The binder covers a largely helical surface of a SiaC family regulatory phosphoprotein domain-containing protein from Bacteroidota. This surface combines hydrophobic side chains, a glutamate-rich helix, a few basic residues and a loop with backbone available for hydrogen bonding. The 64-residue minibinder meets it with two helices and a C-terminal loop. All structures and substitution effects are computed, not measured.

Target sequence, possibly a single domain: MEVLKLKGTNVSPEVKFDHIAMTFDISGYSRPENVRDFYLPILKWLEQFVVELSTNRPSISKPIAFNFRLIYFNSSSAKFIFDMITHINAIHAIKFPVMVNWYYDEDDEELKEAGEELSEMADFSFSYYEVKKAK

Starting binder: DEEIVLLLMSMSGKDRAEGIRYHHKNLSPASFKSLMVVFFEYVDEHIDELLKSPDDQFVGKPLQ

In silico complex, binder last:
């Protein structure tokens, strides 16, 4: 499998899932015109990553961390983010340490609450990080 | 669960998000998980209709 790298736009997130470096980041705005075309490759990548972990059983010294740095997403995107979290939870289910780091701007409590709602799909807790406004 | 989902889908995106928050606070974790599974199945089935909505916000600050 290859590193997943999708360039962000004003309607779709930047995605960098690097299973070699063990860094996993999704950031930006999500309101793609064709939400399935955008997210299905990401879901397929995550499915294959779970298979690779299950097959290879590498030694993991620190949790496999997925960083969600989303600023905005619509309901159609939320459906696919929910599916992403289900696939990430599969890593926990095959006994690898995994975590989700959910970033939210200091003045966007609703974004934090969305993370808390989505975390109900996981058998592990999310970590929440407040992003302070730069001056 | 299906009745709640139909009501939520009749709302604007912001009101829908607030309704989901209400149910998160008032349902058991297992019941909320079940609601969200049904909700997102409905979203998937009606995705083309949602993409045409001018206010399909789930969360966050839309681009200006």
């Amino acid at each position: 499998m290859e590193v997943l790298k999708l360039k962000g736009t004003n309607v779709s997130p930047e995605v960098k899932f690097d299973h070699i470096a063990m860094t996993f980041d999704i950031s930006g705005y999500s309101r793609p015109e064709n939400v399935r075309d955008f997210y299905l490759p990401i879901l397929k990548w995550l499915e294959q990553f779970v298979v690779e972990l299950s097959t290879n059983r590498p030694s993991i010294s620190k949790p496999i961390a997925f960083n969600f740095r989303l600023i905005y997403f619509n309901s159609s995107s939320a459906k696919f983010i929910f599916d992403m979290i289900t696939h990430i939870n599969a890593i926990h289910a095959i006994k690898f340490p995994v975590m989700v780091n959910w970033y939210y701007d200091e003045d966007d409590e609703e974004l934090k609450e969305a993370g808390e709602e989505l975390s109900e799909m996981a058998d592990f807790s999310f970590s929440y990080y407040e992003v302070k406004k730069a001056k | 669960d299906e009745e709640i989902v139909l009501l939520l889908m009749s709302m604007s995106g912001k009101d829908r998000a607030e309704g989901i928050r209400y149910h998160h606070k008032n349902l058991s974790p297992a019941s909320f998980k079940s609601l969200m599974v049904v909700f997102f199945e409905y979203v998937d089935e009606h995705i083309d209709e949602l993409l045409k909505s001018p206010d399909d916000q789930f969360v966050g600050k839309p681009l200006q």

Each variant is made from, and compared with, the baseline, the best design so far. Substitutions are always in the binder.

## Variant 1: Phe58Tyr + Lys61Ala + Leu63Arg

In the binder's loop, Phe58 pairs its backbone with target Phe73, Lys61 forms a salt bridge with target Asp107, and Leu63 rests on target Asn10, Tyr29 and Arg31. This variant is predicted to bind about as tightly as the baseline and is not kept.

Tyr58 adds a hydrogen bond to target Glu117, but Ala61 loses the salt bridge and Arg63 retains only target Tyr29. Gains and losses may cancel.

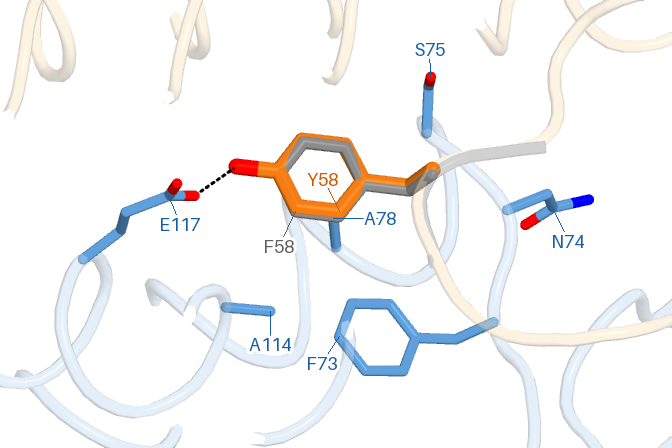
Phe58Tyr near target Phe73 and Glu117, with the old side chain gray, the new one orange and target residues blue. Here and below, any dashes link polar atoms that lie close in one sampled model; only those that persist from model to model count as bonds in the text.

## Variant 2: Phe32Tyr

Phe32, in the binder's third helix, lies against target Glu117 and Glu120. In the prediction, the Phe32Tyr form performs worse than the baseline and is dropped.

Tyr32 also reaches target Met121, but other contacts disappear, including that of binder Phe40 with target Leu118. Accommodating the hydroxyl may shift the helix.

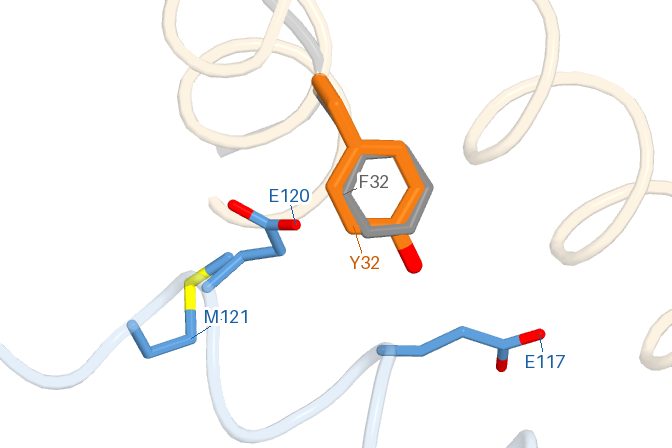
Phe32Tyr beside target Glu117, Glu120 and Met121.

## Variant 3: Ile47Phe

Further along that helix, Ile47 sits among target Val35, Arg36, Ser76 and Phe80. According to the prediction, the variant binds worse than the baseline, so isoleucine stays.

Phe47 keeps these neighbours and adds target Lys79, while binder Phe40, Asp56 and Leu63 all lose some packing. The ring may be too bulky for the rest of the interface to settle.

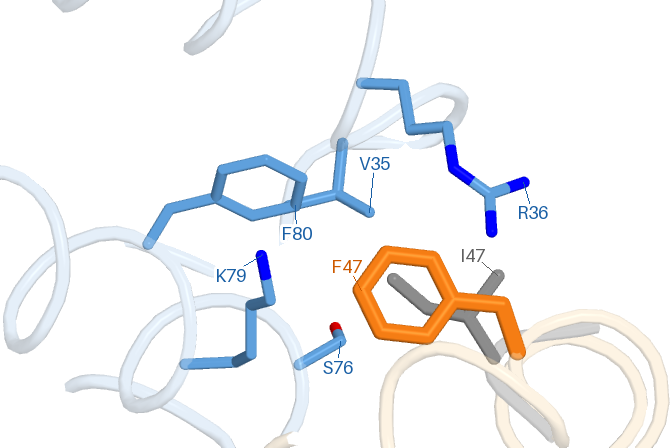
Ile47Phe among target Val35, Arg36, Ser76, Lys79 and Phe80.

## Variant 4: Phe32Glu + Leu51Phe + Phe58Ile

Phe32 contacts target Glu117 and Glu120, Leu51 in the third helix grazes the region around target Val35, and Phe58 lies along target Phe73 to Ser75 and Ala78. Once these substitutions are introduced, the modelled interaction weakens greatly, and the baseline stands.

The binder cannot be placed reliably, so its new contacts are unknown. Repulsion between Glu32 and the target glutamates is plausible, but is not tested separately.

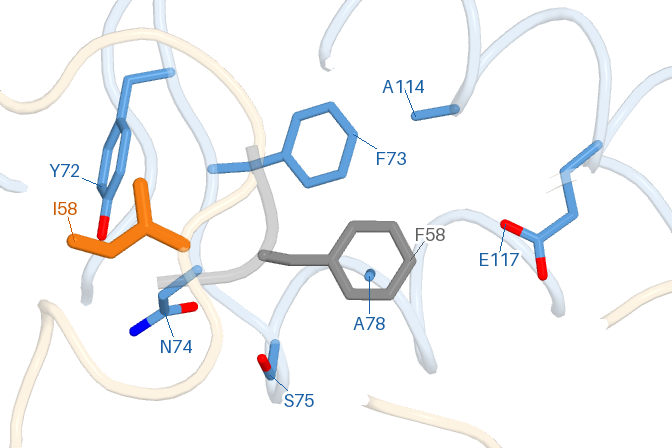
Phe58Ile with target Phe73, Asn74, Ser75 and Ala78.

## Variant 5: Lys61Leu

Lys61 pairs with target Asp107 but also lies near the like-charged target Lys133. Predicted affinity after Lys61Leu is essentially unchanged, and the substitution is not retained.

Leu61 only brushes target Ile71, Tyr72 and Asp108. Some loop contacts go, while binder Met36 gains packing with target Met121. The lost salt bridge may be worth little, or be offset by relief of the repulsion.

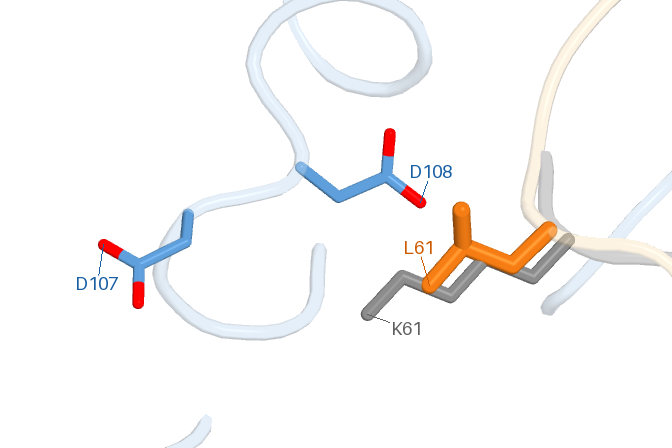
Lys61Leu near target Asp107 and Asp108.

## Variant 6: Gln57Phe

Gln57, in the binder's loop, rests against target Tyr72. Taken alone, Gln57Phe is expected to give tighter binding than the baseline, and it is carried forward.

Phe57 still contacts Tyr72, and its backbone bonds to target Ser75. Binder Asp56 gains hydrogen bonds to target Asn74 and Ser75, and binder Asp44 a salt bridge to target Lys79. A ring beside Tyr72 probably helps seat the loop.

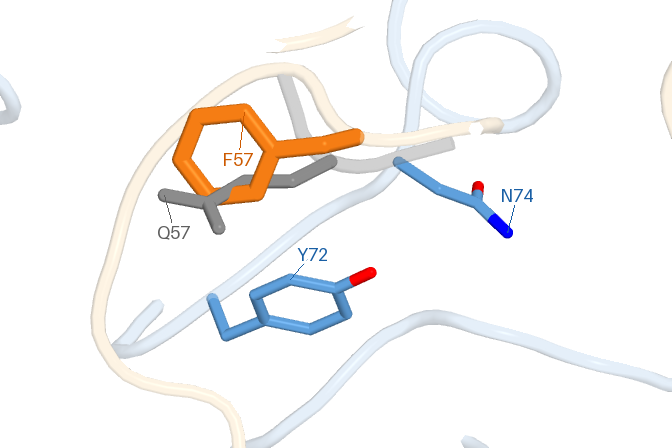
Gln57Phe beside target Tyr72 and Asn74.

## Variant 7: Val37Thr + Phe58Tyr + Val59Phe

Val37, in the third helix, skims target Phe82, and Phe58 lies along target Phe73 to Ser75. Val59 pairs its backbone with target Phe73 and fits against target Glu110, Leu111 and Ala114. This form performs worse than the baseline in the prediction and is discarded.

Thr37 makes little contact, Tyr58 keeps only target Asn74, and Phe59 touches target Phe73 and Ala78 without the backbone pairing. A ring at position 59 may displace the loop, although its effect is not isolated.

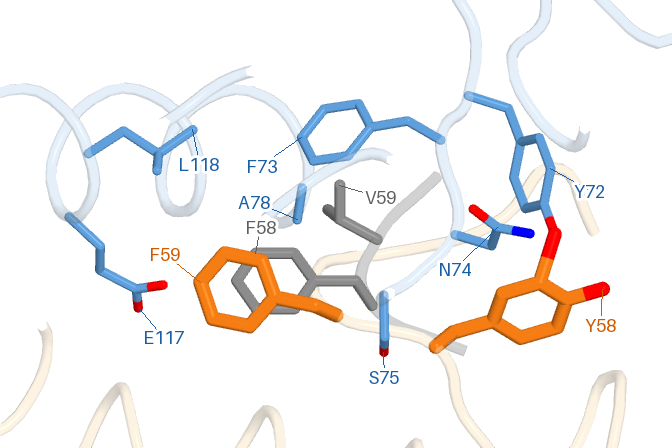
Val59Phe and Phe58Tyr near target Phe73, Asn74 and Ala78, with the old binder laid onto the new pose.

## Variant 8: Leu51Glu + Phe58Tyr + Lys61Arg

Leu51 touches target Val35, Phe58 covers target Phe73 to Ser75, and Lys61 bonds to target Ile71 and Asp107. According to the prediction, this variant binds better, and it becomes the baseline.

Glu51 hydrogen-bonds to the backbone of target Val35. Tyr58 pairs backbones with target Phe73 and bonds to target Glu117. Arg61 keeps the lysine's contacts and adds the backbone of target Asp107 and packing with target Asp108. The added polar contacts probably help, but no single substitution can take the credit.

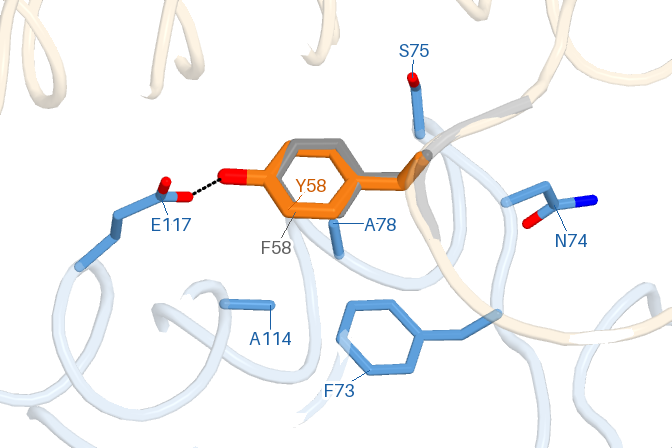
Phe58Tyr with target Phe73, Ala114 and Glu117.

## Variant 9: Ile47Glu

Ile47 still nestles among target Val35, Arg36, Ser76 and Phe80. Once Ile47Glu is introduced, the computed interaction weakens, and the baseline is retained.

Glu47 forms a salt bridge with target Arg36, but binder Asp48 loses its own, and packing with Ser76 and Phe80 disappears. The variant apparently gives up a nonpolar fit merely to exchange one salt bridge for another.

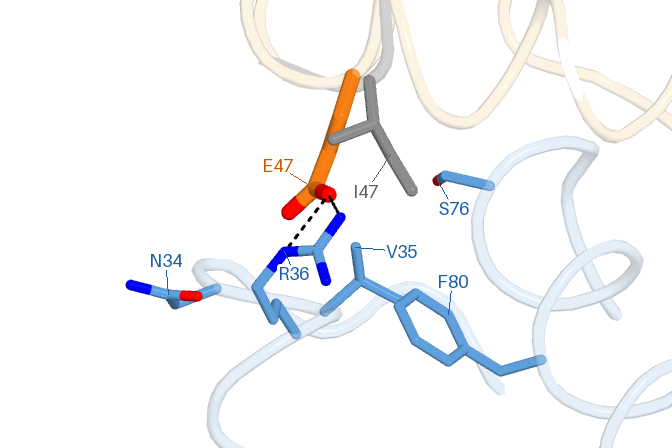
Ile47Glu among target Val35, Arg36, Ser76 and Phe80.

## Variant 10: Glu18Lys + Phe57His + Val59Ser

Glu18, in the second helix, sits near the like-charged target Glu110. Phe57 contacts target Tyr72, and Val59 target Phe73, Glu110, Leu111 and Ala114. Predicted affinity improves, and all three substitutions enter the baseline.

Lys18 has no lasting contact. His57 keeps Tyr72 and hydrogen-bonds to target Glu110, while Ser59 bonds to the backbone of target Glu110 and Leu111. Together they appear to replace repulsion around Glu110 with hydrogen bonding.

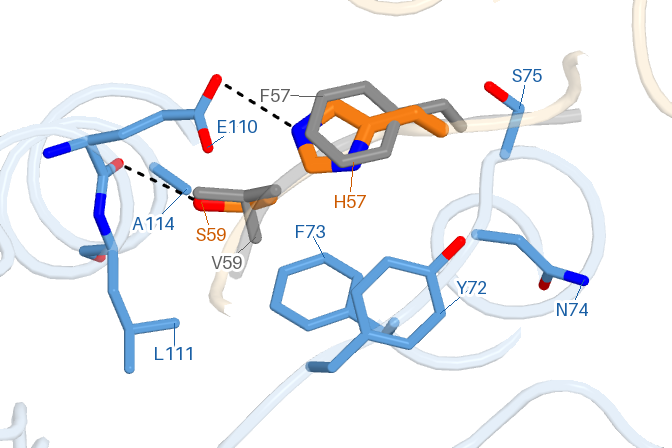
Val59Ser and Phe57His near target Tyr72, Phe73, Glu110 and Leu111.

## Variant 11: Leu7Lys

Leu7, in the first helix, has no persistent contact with the target. Carrying Leu7Lys, the binder forms a stronger predicted interaction than the baseline, and the substitution is kept.

Lys7 makes no persistent contact either, and binder Ile47 loses its packing with target Arg36. The contacts do not explain the gain.

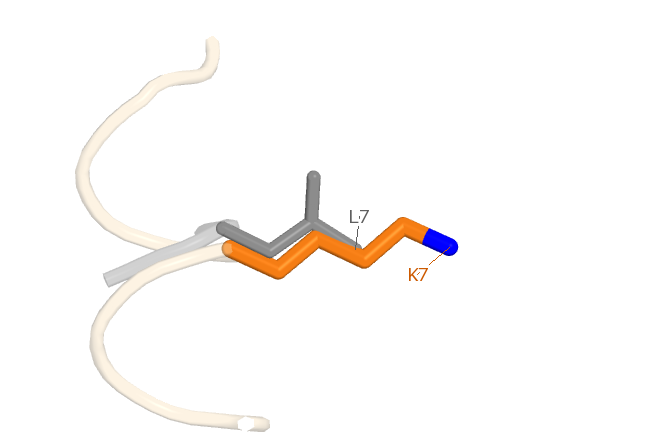
Leu7Lys, with no target residue close enough to be drawn.

## Variant 12: Pro54Asp + Asp56Tyr + Gly60Ala

In the loop, the backbones of Pro54 and Gly60 bond to target Asn74 and Glu110, respectively, and Asp56 holds target Ser75 through backbone and side chain. This variant is expected to bind far less tightly than the baseline and is rejected.

Asp54 loses contact, Tyr56 only grazes target Asn74 and Ser75, and Ala60 shifts to target Asp108. Binder His57 also lets go of target Glu110. Losing proline's rigidity and aspartate's hydrogen bonds may reshape the loop.

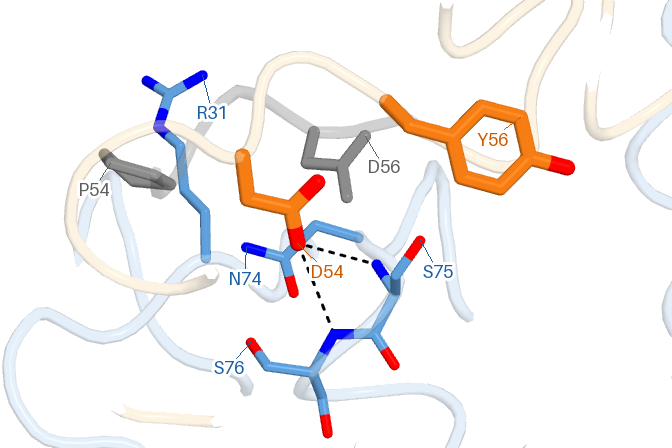
Asp56Tyr and Pro54Asp near target Arg31, Asn74, Ser75 and Ser76.

## Variant 13: Val43Ile + Pro54Glu + Ser59Tyr

Val43, in the third helix, touches target Lys79, Pro54 bonds to target Asn74, and Ser59 to the backbone of target Glu110 and Leu111. In the prediction, this form performs far worse than the baseline, which stays.

Ile43 adds target Ser75, but Glu54 disengages. Tyr59 trades serine's side-chain bonds for packing with target Ala78 and Ala114, and binder His57 again loses Glu110. A looser loop and crowding at position 59 may both contribute.

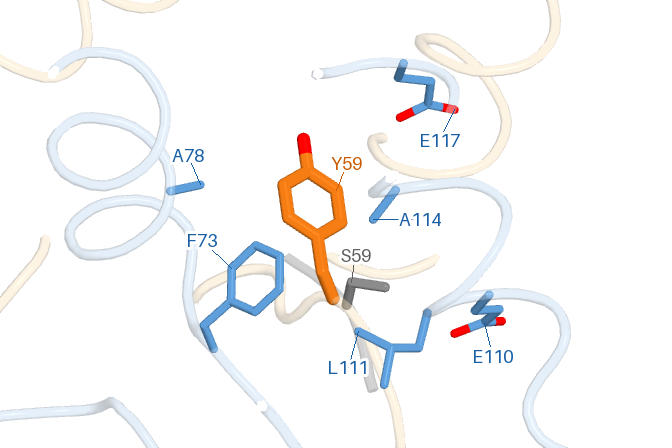
Ser59Tyr among target Phe73, Ala78, Glu110, Leu111 and Ala114.

## Variant 14: Asp44Trp + Glu51His + Arg61His

Asp44, Glu51 and Arg61 form salt bridges with target Lys79, Arg36 and Asp108, respectively, and Glu51 also bonds to the backbone of target Asn34 and Val35. According to the prediction, the variant binds worse than the baseline, and it is set aside.

Trp44 lies against target Arg36, Lys79 and Phe80, His51 bonds to the backbone of target Glu33, and His61 to target Asp108. These contacts apparently fail to replace the charge pairs.

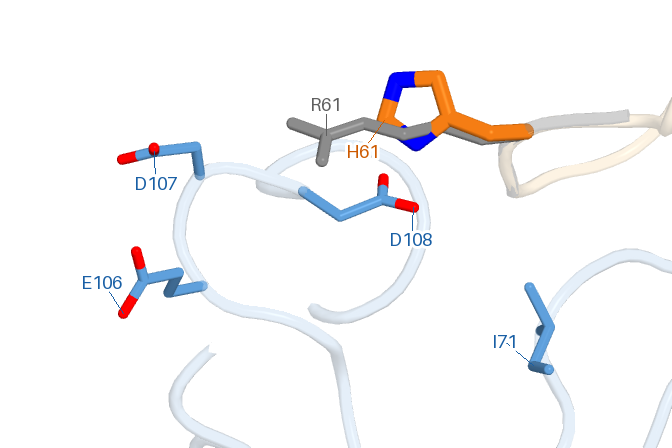
Arg61His near target Ile71, Glu106, Asp107 and Asp108.

## Variant 15: Pro54Gln + Gly60Val + Leu63Val

Pro54 and Gly60 bond through their backbones to target Asn74 and Glu110, and Leu63 rests on target Tyr29. Computed affinity falls sharply, leaving the baseline in place.

Gln54 and Val63 have no stable contact, Val60 merely skims Glu110, and binder His57 loses its bond to that residue. The loop's shape may depend on both a rigid proline and a compact glycine.

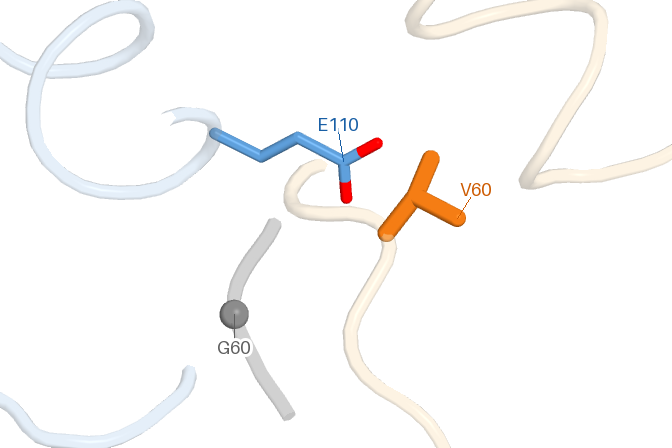
Gly60Val near target Glu110, with the old binder laid onto the new pose.

## Variant 16: Gly13Pro + Pro54Asp + Asp56Tyr

Gly13, in the second helix, has no regular target partner, while Pro54 and Asp56 bond to target Asn74 and Ser75. With these substitutions, the predicted interaction is far weaker than that of the baseline, and none is kept.

Pro13 and Asp54 make no lasting contact, and Tyr56 very little. Proline may distort the helix, where binder Arg16 loses target Ser75, but the loop substitutions shared with variant 12 are the simpler explanation.

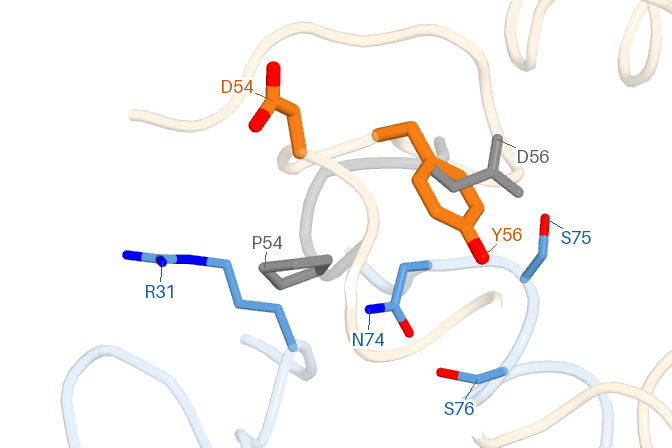
Asp56Tyr and Pro54Asp beside target Asn74, Ser75 and Ser76.

## Variant 17: Pro54Glu + Tyr58Phe + Ser59Tyr

Pro54 bonds to target Asn74, Tyr58 and Ser59 pair backbones with target Phe73, and Ser59 also bonds to target Glu110 and Leu111. The variant is predicted to bind much less tightly than the baseline and is not adopted.

Glu54 disengages, Phe58 loses its backbone pairing, and Tyr59 directs its hydroxyl to target Glu117. Binder His57 loses its bond to Glu110. The similar result in variant 13 points to Pro54Glu, Ser59Tyr or both.

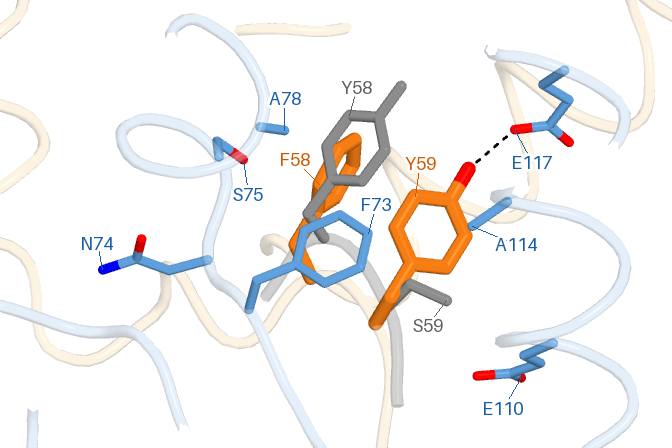
Ser59Tyr and Tyr58Phe near target Phe73, Glu110, Ala114 and Glu117.

## The resulting design

The best design is variant 11, which carries Leu7Lys + Glu18Lys + Leu51Glu + Gln57His + Phe58Tyr + Val59Ser + Lys61Arg. It is predicted to bind far better than the starting binder, and its interface is modelled with confidence.

Final binder: DEEIVLKLMSMSGKDRAKGIRYHHKNLSPASFKSLMVVFFEYVDEHIDELEKSPDDHYSGRPLQ

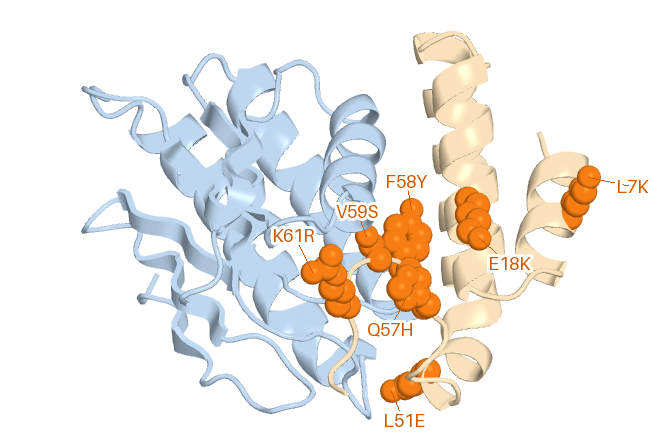
The final complex, with the target pale blue, the binder pale orange and side chains that differ from the start as orange spheres.

## What the target asks of a binder

The predictions favor a binder loop whose backbone pairs with target Ile71, Phe73 and Ser75. Its preferred side chains are a ring at position 57 against target Tyr72, with histidine also reaching target Glu110, an aromatic at 58, and a small residue such as serine at 59. Arginine at 61 suits the acidic target loop around Asp107, although removing the original lysine makes little difference. Binder Pro54, Asp56 and Gly60 are best preserved. Every variant lacking Pro54 fares far worse, though none changes it alone.

In the binder's third helix, the predictions favor phenylalanine at 32, isoleucine at 47, and acidic residues at 44, 48 and 51 facing target Lys79 and Arg36. Binder Phe40 covers the hydrophobic patch at target Phe82 and Leu118, but is never varied. Lysine at binder position 7 helps for reasons the contacts leave open.

The predictions argue against aromatic residues at binder positions 56 and 59, larger side chains at 60, and removal of the salt bridges at 44, 51 and 61 together, all on evidence from combined substitutions. Single substitutions argue more directly against a hydroxyl on the ring at 32, and against extra bulk or negative charge at 47.